The starting design was a 126-residue nanobody (VHH) modelled against a bacterial YgiT-type zinc finger domain protein. All structures and binding outcomes described here were computed, not measured.

Target sequence: MKCMKCGADAVKGFTTDVTDLGNCLIIVRNVPCYKCEECAEVIYTGDTIRKLEAIIEQAKKALSDIAVVDYGKYAA

Starting nanobody sequence: EVQLVESGGGLVQAGGSLRLFCAASGFTDDALPMAWLRQAPGKRREWVADISYSGRANYADSVKDRFTISRDNAKNTVSLQMNSLKPEDTAIYFCARQDFYYPNSPGDDESLYAYWGQGTQVTVSS

Co-folded model of the target and the binder:
């Protein structure tokens, strides 16, 4: 796929997504992504961000200061 | 066909309020961020606000505490509530949507937005 920022090719990979909500830090490991070969941007598809945001919303309910979750182990 | 259609623009006196609406249609994936940007006469287009699928919002400093972006995922609409309007808020307001999500890039980079509406004019008289 093509990176919208620089136009270079982006290739499939995995990344760790860190979301800081102020009162809770949510770390999601092994998130599928594309990485731009030139600018190193990380890119999520809509399907990935939909699942990722569902994981984050569920993790928020635990009311912990920090949560670490594996993307692939979440039952969607 | 993919469309973004803005509405709600108009003429308002300084200190007044307007609510803009953006209706999205034809998208197969509605989970991506949406934004409002504006372009005043003779100026570059500038980012105003963006909102994620889950409702997390960011604002330009010039509109913070005066504008509120909100999103209705069931209706595929985004709105911008603009309070305490000033003459410098006069611009064409555009609704925009990303094709992909860039977690490490701020939403204020207009190069991230693949889809744009035609714009709606907002005029604030002094």
């Amino acid at each position: 796929m093509k990176c919208m920022k620089c136009g270079a090719d982006a290739v499939k990979g995995f990344t760790t997504d860190v979301t800081d909500l102020g009162n809770c830090l949510i770390i999601v490991r092994n998130v599928p992504c594309y990485k731009c070969e030139e600018c190193a941007e990380v890119i999520y598809t809509g399907d990935t961000i939909r699942k990722l945001e569902a994981i984050i919303e569920q993790a928020k309910k635990a009311l912990s200061d920090i949560a670490v979750v594996d993307y692939g182990k979440y039952a969607a | 066909e993919v469309q973004l259609v803005e509405s709600g623009g108009g003429l308002v006196q300084a200190g007044g309020s307007l609510r803009l609406f953006c209706a999205a249609s034809g998208f197969t994936d509605d989970a991506l961020p949406m934004a409002w940007l504006r372009q005043a006469p003779g100026k570059r287009r500038e980012w105003v606000a963006d909102i994620s699928y889950s409702g997390r919002a960011n604002y330009a400093d010039s509109v913070k505490d005066r504008f509120t972006i909100s999103r209705d995922n069931a209706k595929n609409t985004v709105s911008l509530q603009m309070n305490s309007l000033k003459p410098e808020d006069t611009a064409i307001y555009f609704c925009a949507r990303q094709d992909f999500y860039y977690p490490n890039s701020p939403g204020d980079d207009e190069s991230l937005y693949a889809y744009w509406g035609q714009g709606t004019q907002v005029t604030v008289s002094s």

Residues are numbered sequentially along each chain, not by an antibody scheme. The nanobody's CDR3 lay along a target strand, with Y101 making a backbone-to-backbone hydrogen bond to target Y44. Around it, F100, Y102 and P103 covered a largely hydrophobic surface including target M1, M4, V42 and I43, while S105 and D109 reached target K5. In CDR1, D29 and D30 formed salt bridges with R50 on a target helix, and in CDR2, R56 paired with target E53.

All replacements were in the nanobody. Each variant was made from, and compared with, the best design so far, called the parent sequence.

## Variant 1: S105→I

S105→I in CDR3 was predicted to strengthen binding. Serine had hydrogen-bonded to target K5 and E41, whereas isoleucine rested against both, suggesting that the carbon portions of these charged side chains suit a larger nonpolar neighbour. Elsewhere, S52 and S54 gained hydrogen bonds to target E53 and E57, respectively, and L112 lost contact with target K5. This variant became the parent sequence.

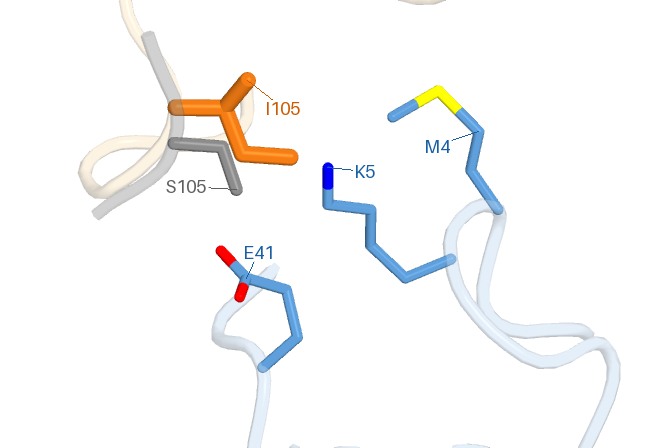
S105→I beside target M4, K5 and E41, with the old side chain in gray, the new one in orange and target residues in blue. Dashes in these pictures mark polar contacts in a single prediction; the discussion ignores those that don't recur across predictions.

## Variant 2: D30→W, L32→H, I105→K

Combining D30→W and L32→H in CDR1 with I105→K in CDR3 was expected to reduce affinity greatly. The complex could not be modelled reliably, so the new contacts are unknown. Removing the acid that paired with target R50, or putting a positive charge near target K5, may have contributed.

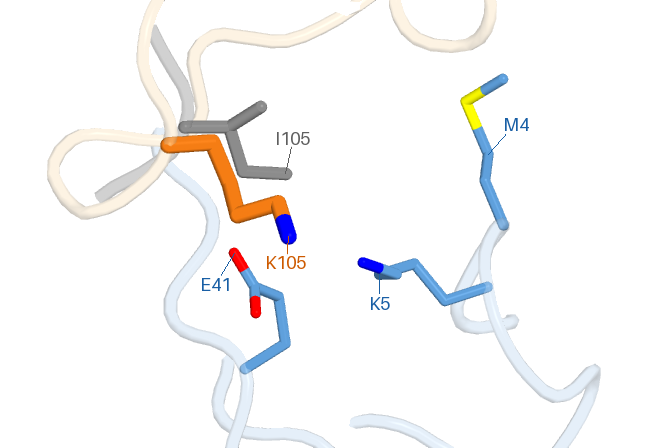
I105→K with target M4, K5 and E41.

## Variant 3: S54→Y, R56→L, Y101→V

With S54→Y and R56→L in CDR2 and Y101→V in CDR3, predicted affinity decreased. Y54 touched target T19 in place of serine's hydrogen bonds to target E53 and E57, and L56 gave up the salt bridge to target E53. V101 kept both the backbone bond to target Y44 and the packing against target Y44 and I49. The contacts therefore point toward CDR2, though no replacement was tested alone.

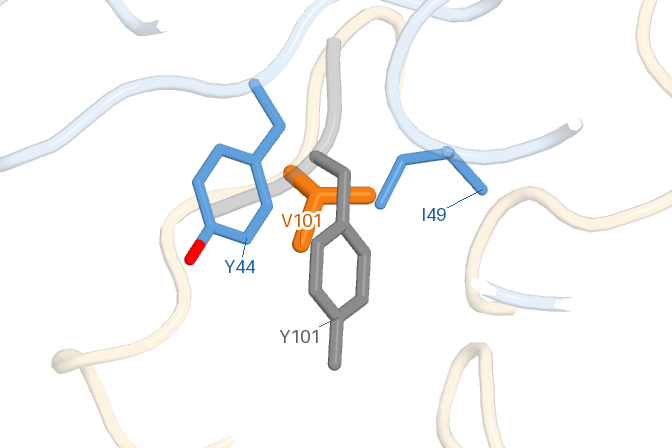
Y101→V with target Y44 and I49.

## Variant 4: D29→Y, A31→Y, S52→Y

D29→Y and A31→Y in CDR1, together with S52→Y in CDR2, were predicted to weaken binding sharply. D29 had bonded to the target backbone at G46 and D47 and paired with target R50, but Y29 found no lasting partner. Y31 hydrogen-bonded to target R50, which lost its salt bridge with D30, and Y52 leaned on target E53 without serine's hydrogen bond. The added rings may together have been too bulky to preserve the polar contacts along the helix.

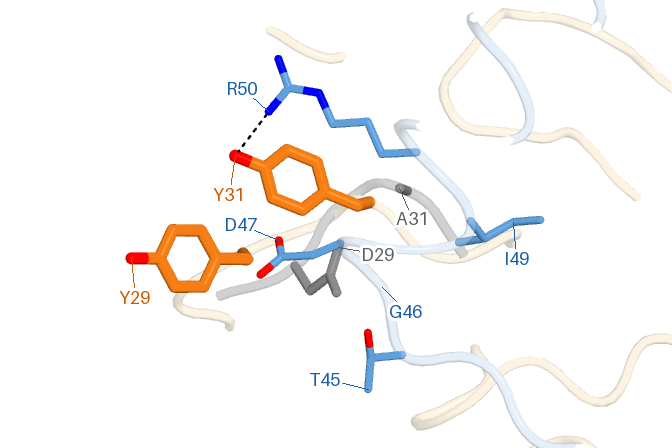
A31→Y and D29→Y near target G46, D47 and R50.

## Variant 5: R56→K, Y102→W, L112→M

R56→K in CDR2 with Y102→W and L112→M in CDR3 gave a large decrease in predicted affinity. CDR3 contacts changed little: W102 kept tyrosine's partners and added target C3, while M112 stayed against target M4. K56 retained a positive charge but not the salt bridge to target E53, which also lost hydrogen bonds from S52 and S54. Arginine's broad guanidinium group may support this network better than lysine's amine.

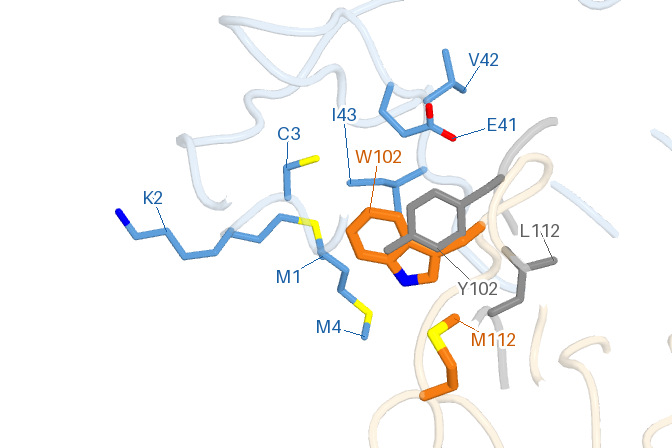
Y102→W and L112→M near target C3, M4, E41 and I43.

## Variant 6: S54→A, I105→W, G107→S

S54→A in CDR2 with I105→W and G107→S in CDR3 was expected to enhance affinity. A54 lacked serine's side-chain hydrogen bonds but kept the backbone bond to target E53 and still fitted against target E53 and E57. Position 105 shifted from target K5 and E41 to target M4 and K5, where an indole ring can cover both methionine and the lysine stem. Position 107 had no stable contact before or after.

A114 took over from L112 against target M4, and D109 lost its salt bridge to target K5. Better hydrophobic coverage plausibly outweighed the polar losses. All three replacements entered the parent sequence.

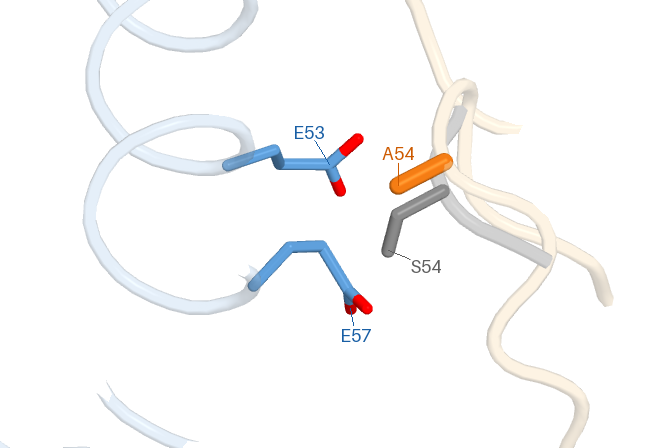
S54→A with target E53 and E57.

## Variant 7: D30→N, W105→S, S107→G

After D30→N in CDR1 and the CDR3 reversions W105→S and S107→G, predicted affinity decreased steeply. Neutral N30 only grazed target R50, where aspartate had made a salt bridge. S105 recovered its hydrogen bonds to target K5 and E41 but did not reach target M4. D109 paired with target K5 again, which apparently did not make up for the lost charge pair and ring.

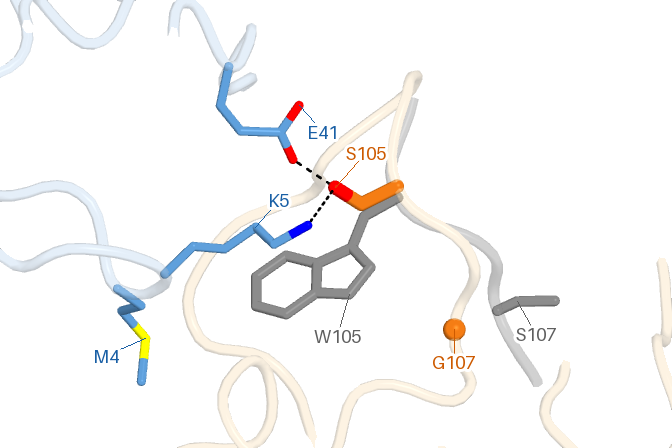
W105→S and S107→G with target M4, K5 and E41.

## Variant 8: Y113→T

The single CDR3 replacement Y113→T was predicted to weaken binding severely. Y113 had only brushed target M4, and the variant yielded no dependable bound structure, so direct contacts do not explain the result. One possibility is that the ring supports the shape of CDR3.

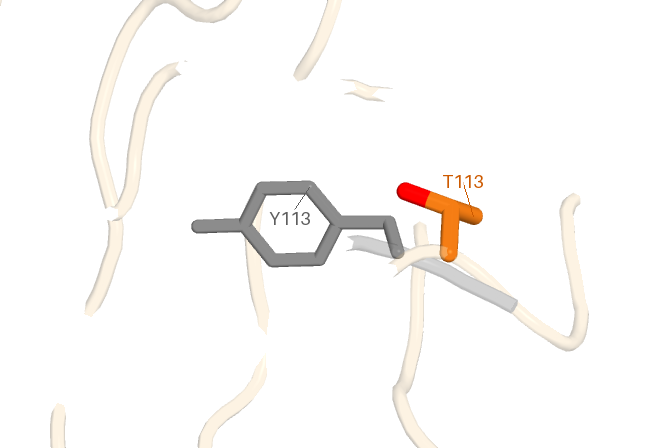
Y113→T, with no target residue near enough to be drawn.

## Variant 9: D29→Y, A31→S, A57→T

With D29→Y and A31→S in CDR1 and A57→T in CDR2, predicted affinity increased. Y29 lay against target G46 and D47, giving up aspartate's hydrogen bond to the target G46 backbone and its salt bridge with target R50. S31 supplied its own bond to that backbone while keeping alanine's contact with target R50. Position 57 made no consistent contact in either form.

Glycine leaves room for a ring to approach the helix, and a small hydroxyl nearby may have taken over the polar role. Since Y29 had found no partner in variant 4, its value probably depends on its neighbours. All three replacements were carried into the parent sequence.

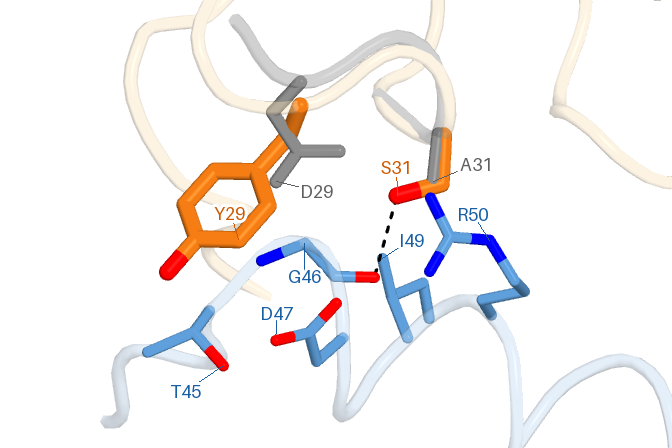
D29→Y and A31→S near target G46, D47 and R50.

## Variant 10: W105→I

On its own, W105→I in CDR3 was expected to reduce affinity. Isoleucine returned to target K5 and E41, and target M4 lost contact with both position 105 and A114. The salt bridge from D109 to target K5 reappeared. Together with variant 1, this suggests a preference for tryptophan over isoleucine over serine, perhaps following nonpolar surface area.

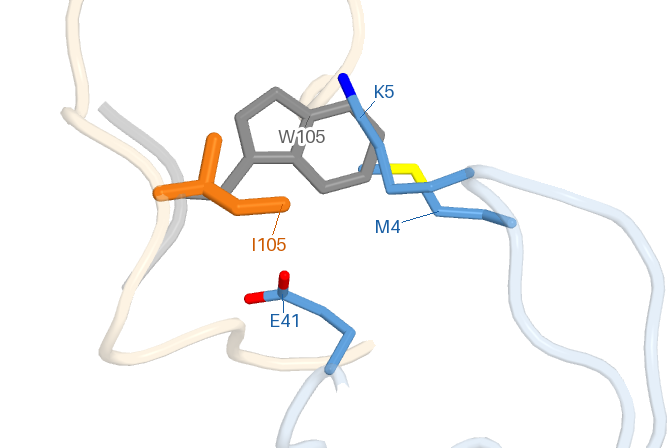
W105→I with target M4, K5 and E41.

## Variant 11: F100→S, W105→E, L112→V

The CDR3 replacements F100→S, W105→E and L112→V were predicted to weaken binding. S100 only skimmed target M1 and I43, which phenylalanine had covered. E105 formed a salt bridge with target K5 but sat near the like charge of target E41. V112 settled against target M4 as position 105 and A114 left it. The new charge pair seems to have been a poor exchange for aromatic packing.

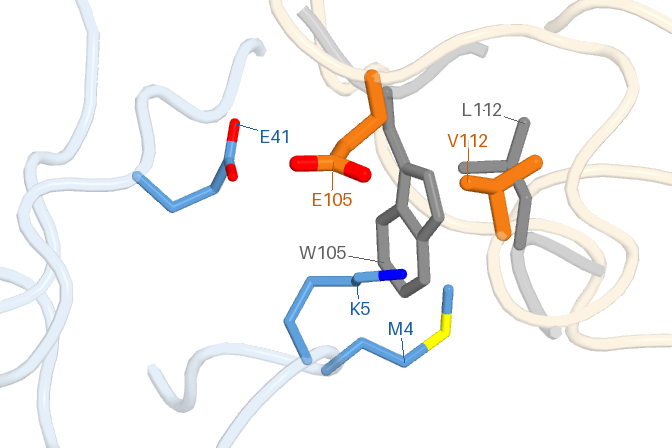
W105→E and L112→V with target M4, K5 and E41.

## Variant 12: Y29→D, D30→T, W105→A

Y29→D and D30→T in CDR1, with W105→A in CDR3, were expected to reduce affinity substantially. D29 was left near the negative charge of target D47, and T30 had no regular partner, so neither paired with target R50. A105 scarcely reached target E41 and lacked tryptophan's contacts with target M4 and K5. Losses in both loops probably contributed.

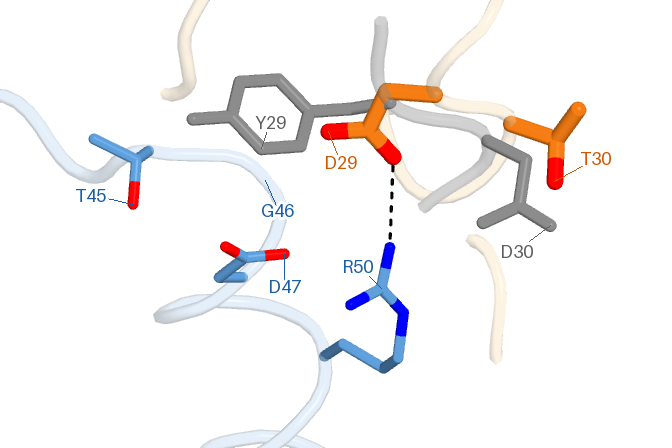
Y29→D and D30→T near target G46, D47 and R50.

## Variant 13: Y29→D, S31→A, W105→S

When Y29→D and S31→A in CDR1 and W105→S in CDR3 restored the starting residues, predicted affinity decreased greatly. D29 regained its bonds to target G46 and R50, though beside acidic target D47, while A31 lost serine's bond to the target backbone. S105 traded packing against target M4 and K5 for hydrogen bonds to target K5 and E41. Such polar contacts compete with water and may have been worth less than the packing they displaced.

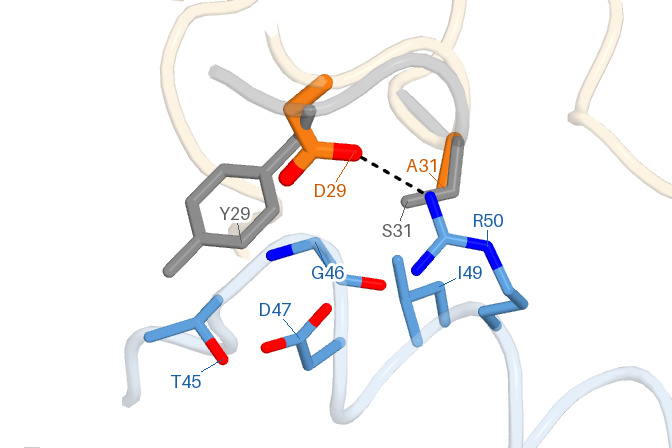
Y29→D and S31→A near target G46, D47 and R50.

## Variant 14: Y29→W, D30→E, Y101→P

Y29→W and D30→E in CDR1, plus Y101→P in CDR3, were predicted to weaken binding sharply. The nanobody's placement was too uncertain to assign contacts. Proline lacks an amide hydrogen and restricts the backbone, so it may have disrupted pairing with target Y44, although the larger CDR1 side chains could also have fitted poorly near target G46 and R50.

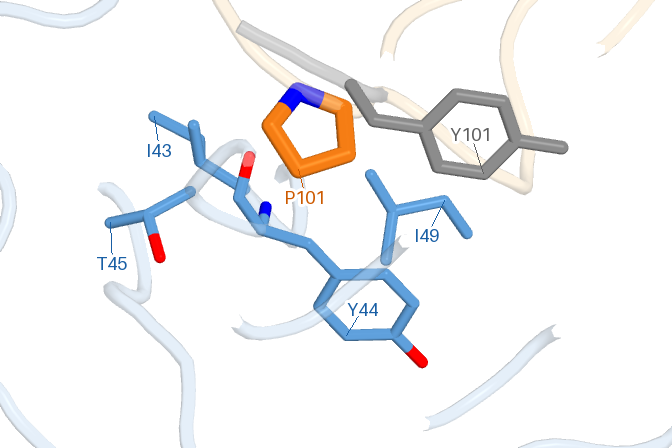
Y101→P laid onto the parent sequence's pose, with target I43, Y44, T45 and I49.

## Variant 15: F100→I

With F100→I alone in CDR3, predicted affinity decreased. Isoleucine kept phenylalanine's contacts with target M1 and I43 and added target Y44 and T45, so the local contacts offer no clear explanation. Farther away, Y29 lost target D47 and A114 lost target M4. Exchanging a flat ring for a branched side chain may have altered how the nanobody sat.

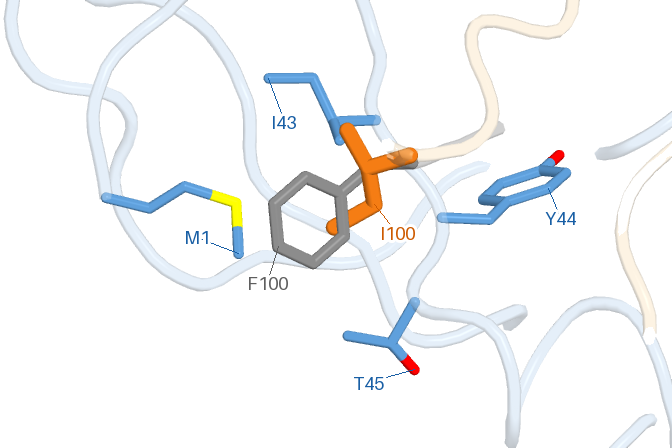
F100→I with target M1, I43, Y44 and T45.

## Variant 16: Y29→M, Y101→I, W105→E

Y29→M in CDR1 with Y101→I and W105→E in CDR3 was expected to reduce affinity greatly. No trustworthy arrangement of the complex emerged. The variant removed rings that had rested on target G46 and D47, Y44 and I49, and M4 and K5, respectively, and their separate effects cannot be distinguished.

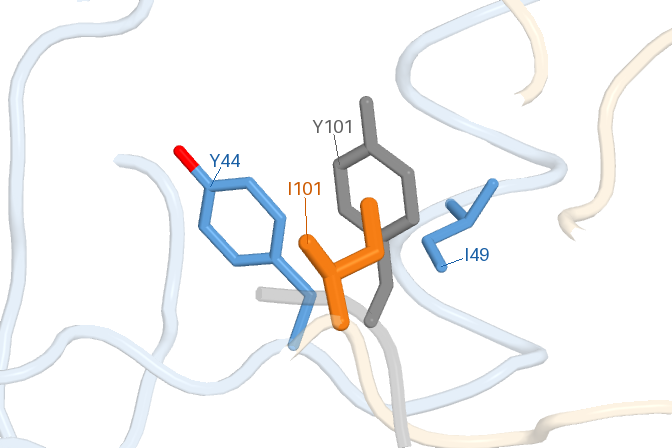
Y101→I with target Y44 and I49.

## Variant 17: A54→V

A54→V in CDR2 produced a large decrease in predicted affinity. Valine still touched target E53 and E57, but the hydrogen bonds to target E53 from nanobody positions 52, 53 and 54 all disappeared. Its branched side chain probably held the loop too far from the helix, whereas both alanine and serine had allowed backbone bonding.

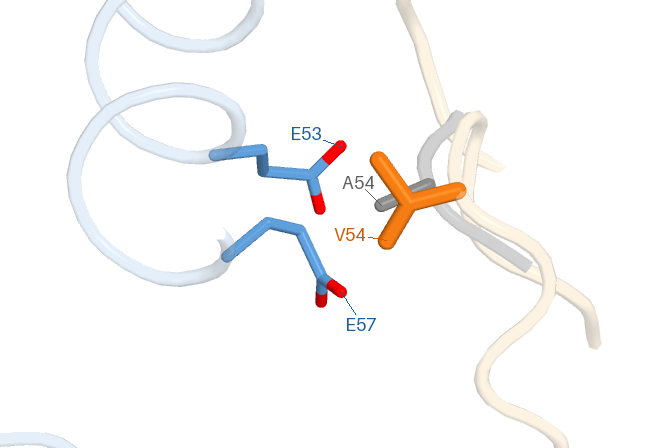
A54→V with target E53 and E57.

## The best design and what the target favors

Variant 9 was the best design overall, with predicted affinity far above that of the starting nanobody. It carried D29→Y, A31→S, S54→A, A57→T, S105→W and G107→S, and its interface was modelled with confidence.

Final nanobody sequence: EVQLVESGGGLVQAGGSLRLFCAASGFTYDSLPMAWLRQAPGKRREWVADISYAGRTNYADSVKDRFTISRDNAKNTVSLQMNSLKPEDTAIYFCARQDFYYPNWPSDDESLYAYWGQGTQVTVSS

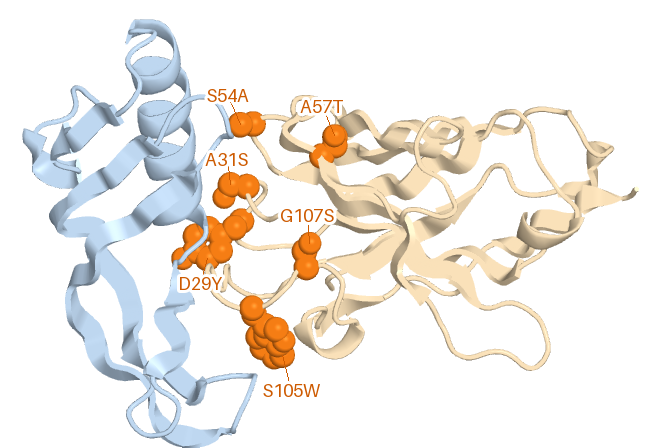
The whole final complex, with the target in pale blue, the nanobody in pale orange and side chains that differ from the start as orange spheres.

The predictions favor an aromatic CDR3 over the target's strands and N-terminal methionines. Single replacements support F100 against target M1 and I43, and W105 against target M4 and K5. Between them, Y101 paired with the backbone of target Y44, Y102 bonded to the backbone of target M4, and P103 covered target V42 and Y44. Y113 also appears worth keeping despite its minimal contact.

Along the target helix, the predictions favor a close fit and complementary charges. That means a small residue at 54, with S52, the Y53 backbone and R56 engaging target E53, and an aspartate at 30 facing target R50. Tyrosine at 29 with serine at 31 suited the surface around target G46. Of these helix-facing positions, only 54 was tested alone.

The predictions argue against branching or bulk at 54, smaller side chains at 100, 105 or 113, and giving up aromatic packing for a salt bridge to target K5. Less directly, they also disfavor proline at 101, large rings at 31 and 52 together, and loss of the charge pairs made by D30 and R56.